# Mutating a nanobody against a cupin, one residue at a time

The target is a cupin from Alphaproteobacteria, possibly one domain of a larger protein: MKFKITRAKENKFESGLRGFFSYKNLGIEEATSGDFGANVIKAIEGKHANGEWHYHKLKFQMVFILKGSVEFEYKGEGTFTLNEGDVVYQPPEIHHREIKHSDDLELIEITSPAEFETISLSKNN

The starting binder is a nanobody (VHH): QVQLVESGGALVQPGGSLRLSCAASGFIFSETGMRWYRQAPGKEREWVAGMKSDGSSKSYEDSVKGRFTISRDDARNTVYLQMNSLKPEDTAVYYCNVRGDPSYWGQGTQVTVSS

The two are predicted to dock like this:
């Protein structure tokens, strides 16, 4: 692991795989050789995430809402709207889904590891 | 449907070279950053290299810096990993990866470096 500053003026959002979100890589994956990841995630106007139930194979996940709102449902916990300034800790392999989000949603996601498997539960109800 | 297909893995001697390819489809490749990861037996996947969509930023894990080069060809929807001066510790399954929700991984290609 090495010391790193990621400068905002040299960093840009890139489109995500399915076009629902864009991602700003904060340089933590590189600095930690993939042990940790950090991204700013921004909604793309007029696009909505697939609301499928899923879980992640990871050790740590935290989401901090920077702007707008998102509604998540967590198996065994309930349904929650997260607003600007709210933080959720998602335990390893917690089953969850997104119900909806605002057009202006921005959040920071911090994970360990930086990349991880996501398992869709649409086939495993 | 998204697909990532890695190829080019082989058995090579120490000091040798390989070029890995990852053919992509099912998304707008020219707007998407690409990464290479690897997984050695009994270890977790580790990040190897990353490249932004416009080619403006390439980054490498310290142990491969100066030996590996990531590149992309938007006309062919393909990302490459040129691996030079290969060492036994480079032995792993190499995966390409694209960030999404969820992220997508290819099936991997085996690289083996041994005498």
């Amino acid at each position: 692991m090495k010391f790193k500053i990621t400068r905002a003026k040299e960093n840009k959002f890139e489109s995500g795989l399915r076009g629902f979100f864009s991602y700003k890589n904060l340089g933590i994956e590189e600095a930690t050789s993939g042990d940790f990841g950090a991204n700013v995630i921004k909604a793309i106007e007029g696009k909505h995430a697939n609301g499928e139930w899923h879980y992640h194979k990871l050790k740590f996940q935290m989401v901090f809402i920077l702007k707008g709102s998102v509604e998540f449902e967590y198996k065994g916990e309930g349904t929650f709207t997260l607003n600007e300034g709210d933080v959720v800790y998602q335990p390893p392999e917690i089953h969850h889904r997104e119900i909806k989000h605002s057009d202006d949603l921005e959040l920071i996601e911090i994970t360990s590891p930086a990349e991880f498997e996501t398992i869709s539960l649409s086939k495993n109800n | 449907q998204v697909q990532l297909v890695e190829s080019g893995g082989a058995l090579v001697q120490p000091g040798g070279s390989l070029r890995l390819s990852c053919a992509a489809s099912g998304f707008i490749f020219s707007e998407t950053g690409m990464r290479w990861y690897r997984q050695a037996p009994g270890k977790e996947r580790e990040w190897v290299a990353g490249m932004k969509s416009d080619g403006s930023s390439k980054s490498y894990e310290d142990s491969v810096k100066g030996r590996f080069t990531i590149s992309r060809d938007d006309a062919r929807n393909t990302v490459y990993l040129q691996m030079n001066s290969l060492k036994p510790e480079d032995t792993a399954v190499y995966y390409c990866n694209v960030r999404g929700d969820p992220s997508y991984w290819g099936q991997g290609t085996q690289v083996t470096v041994s005498s």

The site spans a target loop around Glu14 and Leu17, a helix carrying Glu29 and Glu30, and another loop around Glu115. The nanobody meets this largely acidic surface with its three CDR loops and its framework. Numbering runs sequentially along each chain, without an antibody scheme.

All structures and binding effects here are computed, not measured, and may be mistaken. Each round makes one mutation in the template, the best design so far, and is judged against it.

## Round 1: K52D

Binder Lys52, in CDR2, hydrogen-bonds to target Asn11 and rests against target Glu14. The predicted effect of replacing it with aspartate is negative, and the template stays.

The mutant cannot be placed reliably on the target, so its contacts are unknown. Putting a negative charge near target Glu10 and Glu14 probably introduces repulsion.

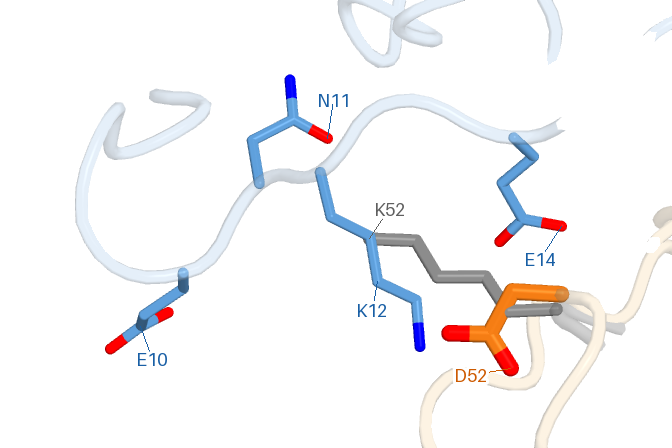
K52D beside target Glu10, Asn11, Lys12 and Glu14, with the old side chain gray, the new one orange and target residues blue. Here and below, any dashes link polar atoms that lie close in one sampled model; the text goes by what most predictions agree on, which may be fewer bonds.

## Round 2: G33K

Binder Gly33, in CDR1, makes a backbone hydrogen bond to target Glu14. Lysine here is predicted to destabilize the complex greatly and is dropped.

No dependable binding arrangement emerges. A positive charge might seem to suit the glutamate, but the position likely lacks room for so long a side chain.

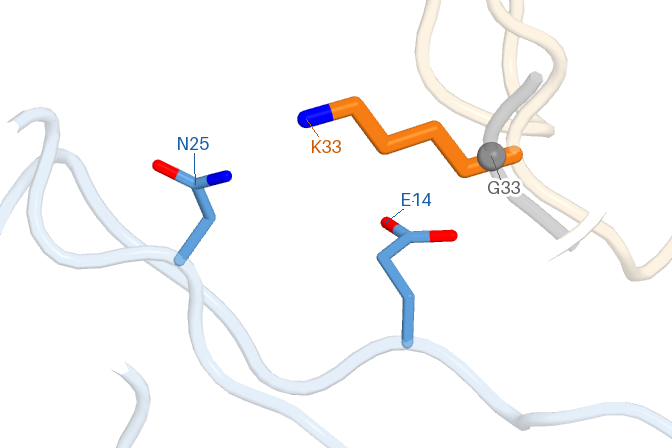
G33K with target Glu14 and Asn25.

## Round 3: D101G

Binder Asp101, in CDR3, lies against target Phe21. Changing it to glycine has a positive predicted effect, and the mutant becomes the template.

Gly101 only grazes target Tyr23, while its surroundings shift. Binder Arg35 settles against target Glu29, and binder Lys52 bonds to the backbone of target Glu10. Binder Arg99 leaves target Leu17 and Tyr23 for a hydrogen bond to target Asn25, and binder Gly33 loses its bond to target Glu14. The gain may come from removing a negative charge near an acidic surface, or from letting the loop bend more freely.

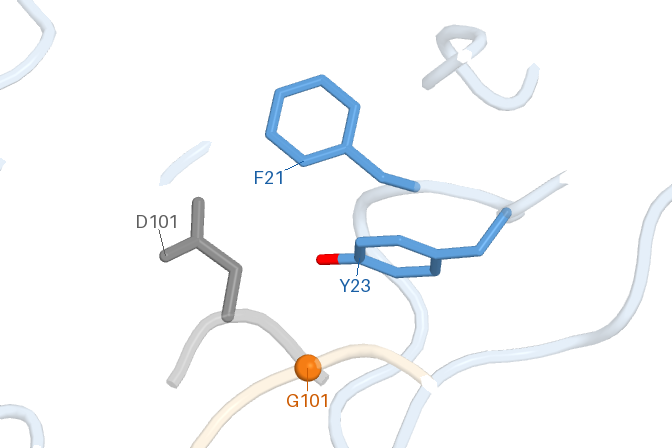
D101G with target Phe21 and Tyr23.

## Round 4: T32I

Binder Thr32, in CDR1, touches target Ser15. With isoleucine in its place, the predicted effect is neutral, so threonine stays.

Ile32 leans on target Leu17 instead. Binder Arg99 trades target Asn25 for a salt bridge with target Glu115, and binder Gly33 regains its hydrogen bond, but binder Lys52 and Ser53 lose contacts. These exchanges appear to cancel.

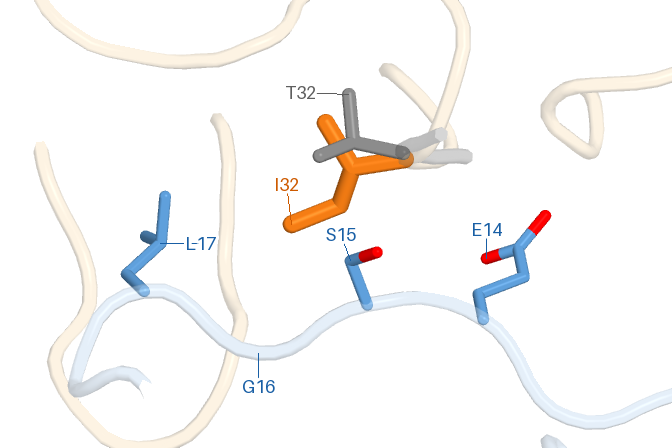
T32I with target Glu14, Ser15, Gly16 and Leu17.

## Round 5: R99D

Binder Arg99, in CDR3, lies against target Asn25 and hydrogen-bonds to it. Reversing its charge leaves predicted stability about the same, and the template is unchanged.

Asp99 keeps a hydrogen bond to target Asn25 but sits near the like charge of target Glu29. Binder Gly33 recovers its bond to target Glu14, while binder Arg35, Lys52 and Ser53 lose contacts. The contacts do not explain why the reversal is tolerated.

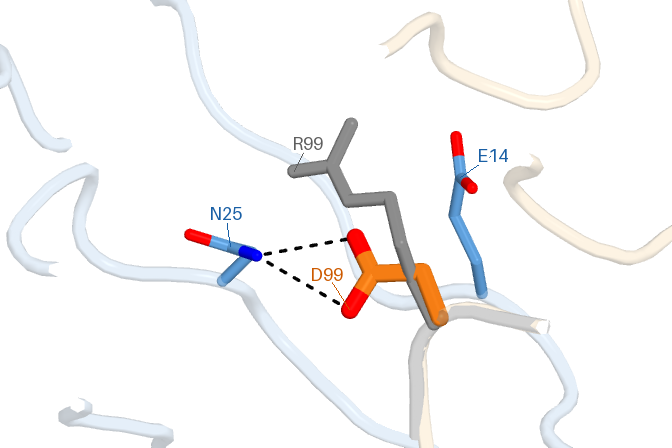
R99D with target Glu14 and Asn25.

## Round 6: S59V

Binder Ser59, in CDR2, rests on target Glu30. Valine is predicted neither to stabilize nor to destabilize the complex, and is not kept.

Val59 touches the same glutamate and nothing else changes, suggesting that this contact does not need a hydroxyl.

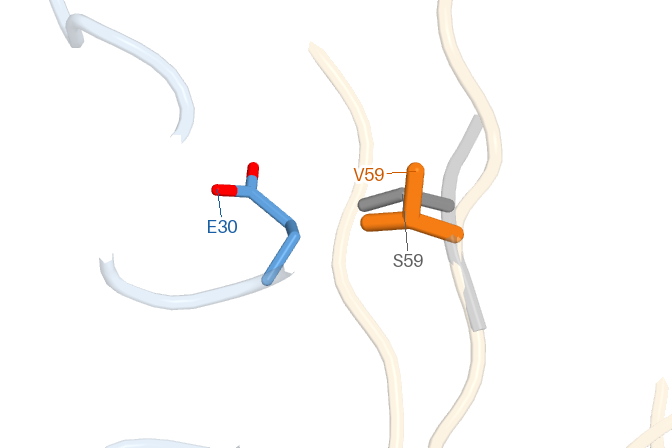
S59V with target Glu30.

## Round 7: G33S

In the current template, binder Gly33 only brushes target Glu14. Serine here is predicted to stabilize the complex and is carried forward.

Ser33 hydrogen-bonds to target Glu14 through both backbone and side chain. Binder Arg99 gains a salt bridge with target Glu29 and contact with target Glu115, and binder Tyr104 meets target Leu17, although binder Arg35 and Tyr37 slip off target Glu115. Serine seems small enough to fit where lysine did not, while still offering the carboxylate a donor.

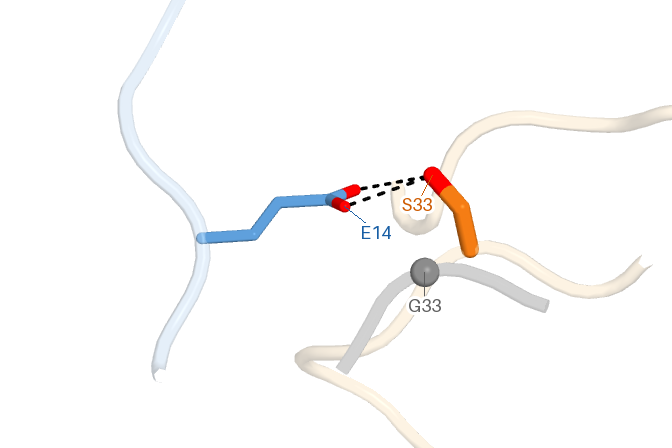
G33S with target Glu14.

## Round 8: R35K

Binder Arg35, in CDR1, lies against target Glu29 and forms a salt bridge with it. The predicted effect of lysine is positive, making this mutant the new template.

Lys35 pairs with both Glu29 and Glu115 of the target, and binder Tyr37 now rests against both. Binder Trp47 adds a backbone hydrogen bond to target Ser33. Binder Glu31 and Ser53 lose hydrogen bonds, and binder Arg99 loses its salt bridge to target Glu29. Lysine's compact charged tip may fit between the glutamates better than arginine's broad guanidinium.

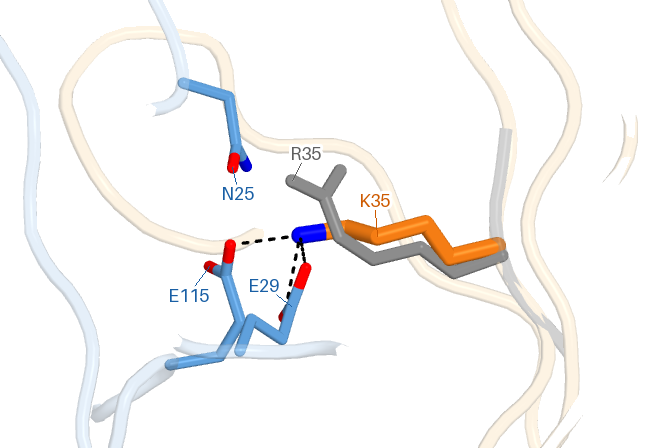
R35K with target Asn25, Glu29 and Glu115.

## Round 9: N97G

Binder Asn97, at the base of CDR3, sits against target Glu115. Removing its side chain has a strongly negative predicted effect, so asparagine remains.

Gly97 makes no lasting target contact. Binder Ser33 and Trp47 lose their backbone hydrogen bonds and binder Arg99 loses packing against target Glu115, although binder Glu31 and Ser53 regain bonds. Asparagine probably fills a space that helps seat the wider interface.

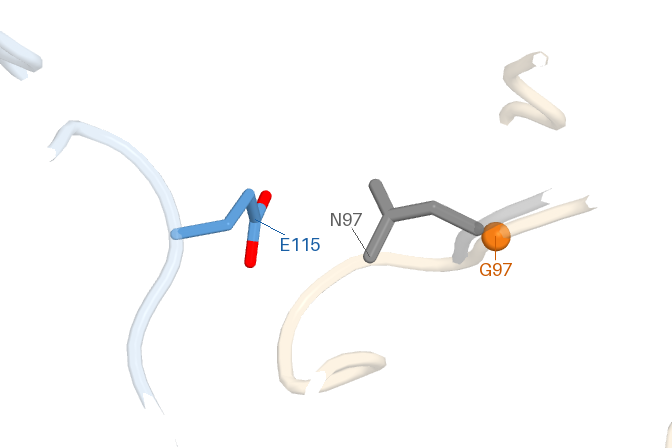
N97G with target Glu115.

## Round 10: N97Y

The same binder asparagine, resting on target Glu115, now becomes tyrosine. This is predicted to destabilize the complex severely and is discarded.

The modelled binding position is too uncertain to read. Taken with the glycine result, this suggests a snug space that needs filling but cannot hold an aromatic ring.

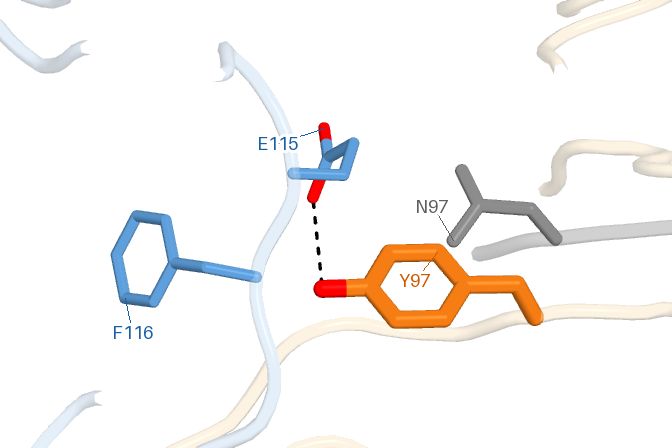
N97Y with target Glu115 and Phe116.

## Round 11: G100L

Binder Gly100, in CDR3, forms a backbone-to-backbone hydrogen bond with target Leu17. Leucine makes essentially no predicted difference, and glycine stays.

Leu100 keeps the bond and adds side-chain contact with target Leu17. However, binder Phe27 and Val98 lose their hold on that leucine, and binder Pro102 leaves target Arg18. The new hydrophobic contact seems merely to replace existing ones.

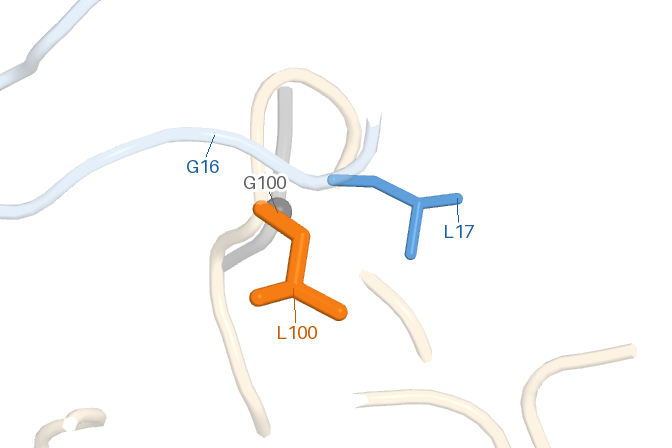
G100L with target Gly16 and Leu17.

## Round 12: K35N

Binder Lys35 lies against target Glu29 and forms salt bridges with it and target Glu115. For asparagine, the predicted effect is strongly negative, and lysine is retained.

The mutant yields no trustworthy model of the complex. Arginine and lysine both offer reach and positive charge, whereas short, neutral asparagine probably leaves the glutamates uncompensated.

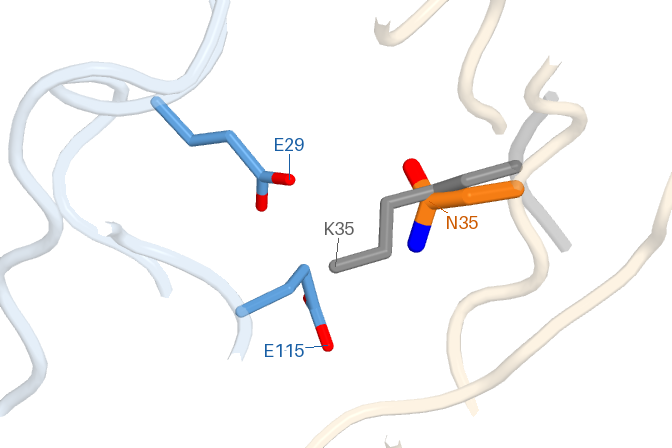
K35N with target Glu29 and Glu115.

## Round 13: S103P

Binder Ser103, in CDR3, rests on target Glu115 and hydrogen-bonds to it and to the backbone of target Phe116. Proline is predicted to destabilize the complex greatly, so the template stands.

Pro103 touches both residues but bonds to neither, having no hydroxyl or backbone NH. New contacts appear, including a salt bridge from binder Arg45 to target Glu117, yet they apparently cannot replace serine's hydrogen bonds.

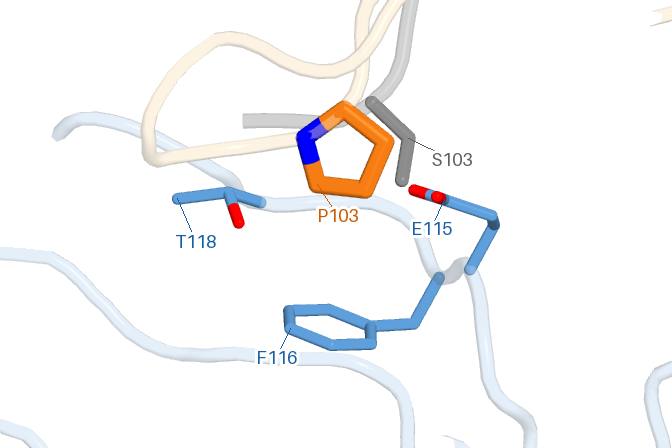
S103P with target Glu115, Phe116 and Thr118.

## Round 14: V98Y

Binder Val98, in CDR3, sits against target Leu17. Enlarging it to tyrosine has a large negative predicted effect and is not adopted.

Tyr98 still touches target Leu17, but binder Ser33 loses its backbone bond to target Glu14, binder Asn97 leaves target Glu115, and binder Arg99 loses a salt bridge with target Glu109. The ring probably pushes its neighbours out of position.

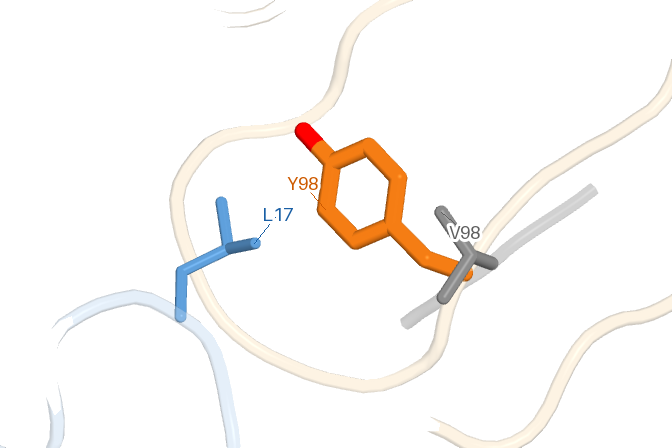
V98Y with target Leu17.

## Round 15: I28T

Binder Ile28, in CDR1, has no consistent contact with the target. The predicted effect of threonine is neutral, and isoleucine stays.

Thr28 makes no lasting contact either, which likely explains why the added polarity matters so little.

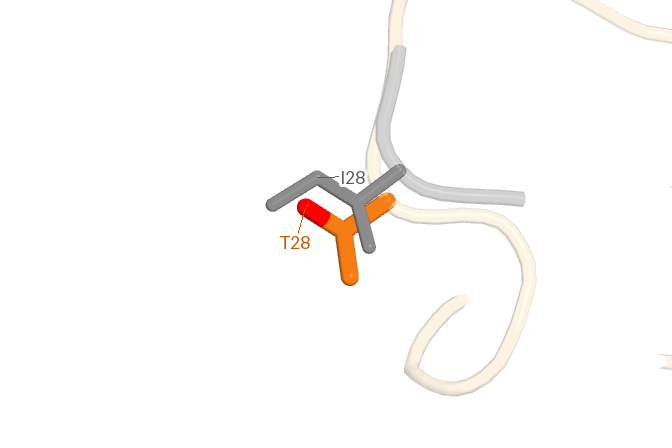
I28T, with no target residue close enough to be drawn.

## Round 16: Y104M

Binder Tyr104, in CDR3, lies against target Leu17. Methionine is predicted to destabilize the complex, so tyrosine is kept.

Met104 maintains the contact, and binder Gly101 and Pro102 even gain contacts with target Tyr23 and Thr118, respectively. These changes do not explain the decline, though a rigid ring may support the leucine better than a flexible chain.

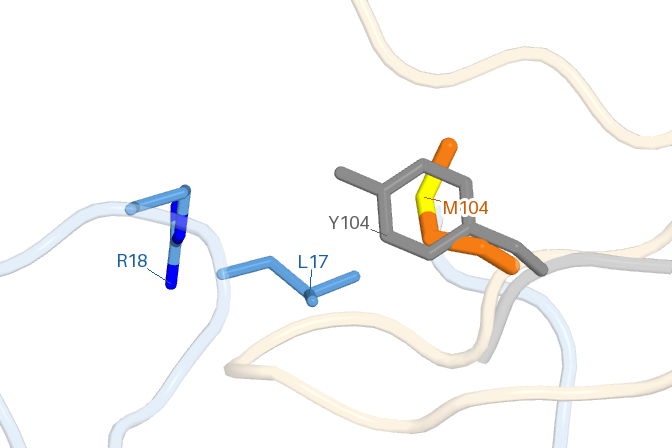
Y104M with target Leu17 and Arg18.

## Round 17: S103M

Binder Ser103, hydrogen-bonded to target Glu115 and the backbone of target Phe116, now becomes methionine. The predicted effect is strongly negative, and serine remains.

No reliable placement on the target is found. Like proline, methionine lacks the hydroxyl, and its length may also crowd the site.

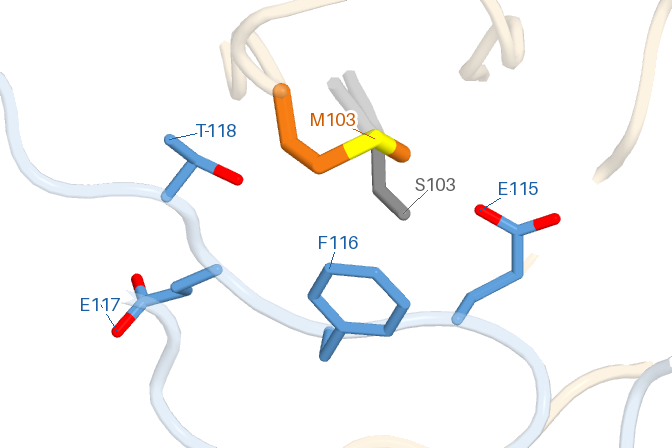
S103M with target Glu115, Phe116, Glu117 and Thr118.

## The resulting design

The best design overall is the template from round 8, carrying D101G, G33S and R35K: QVQLVESGGALVQPGGSLRLSCAASGFIFSETSMKWYRQAPGKEREWVAGMKSDGSSKSYEDSVKGRFTISRDDARNTVYLQMNSLKPEDTAVYYCNVRGGPSYWGQGTQVTVSS

It is predicted to form a much more stable complex than the starting nanobody, with moderate confidence in the modelled interface.

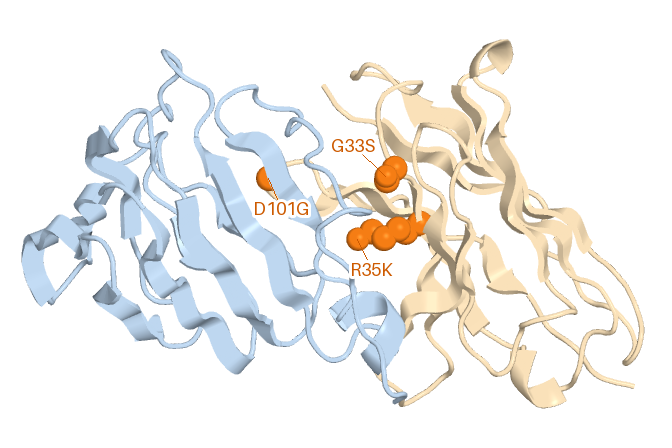
The whole final complex, with the target pale blue, the binder pale orange and side chains that differ from the start as orange spheres.

## What this target wants from a binder

The predictions favor well-fitted polar partners for the target's glutamates. Binder position 35 wants a long, positive side chain, preferably lysine, between target Glu29 and Glu115. Serine suits binder position 33, facing target Glu14, and position 103, facing target Glu115 and the Phe116 backbone. Medium-sized asparagine suits binder position 97. Framework residues Tyr37, Trp47 and Trp105 also line this acidic surface, though none was varied.

Around target Leu17, the predictions favor the binder's compact Val98 and aromatic Tyr104, with no gain from added hydrophobic bulk at positions 32 or 100. Glycine is preferred to aspartate at binder position 101, while positions 28 and 59 tolerate the substitutions tried. So does position 99, though only on an earlier template.

The changes predicted to weaken binding, and so best avoided, are bulky side chains at binder positions 33, 97, 98 and 103, glycine at 97, aspartate at 52, methionine at 104, and loss of the charge at 35 or the hydroxyl at 103.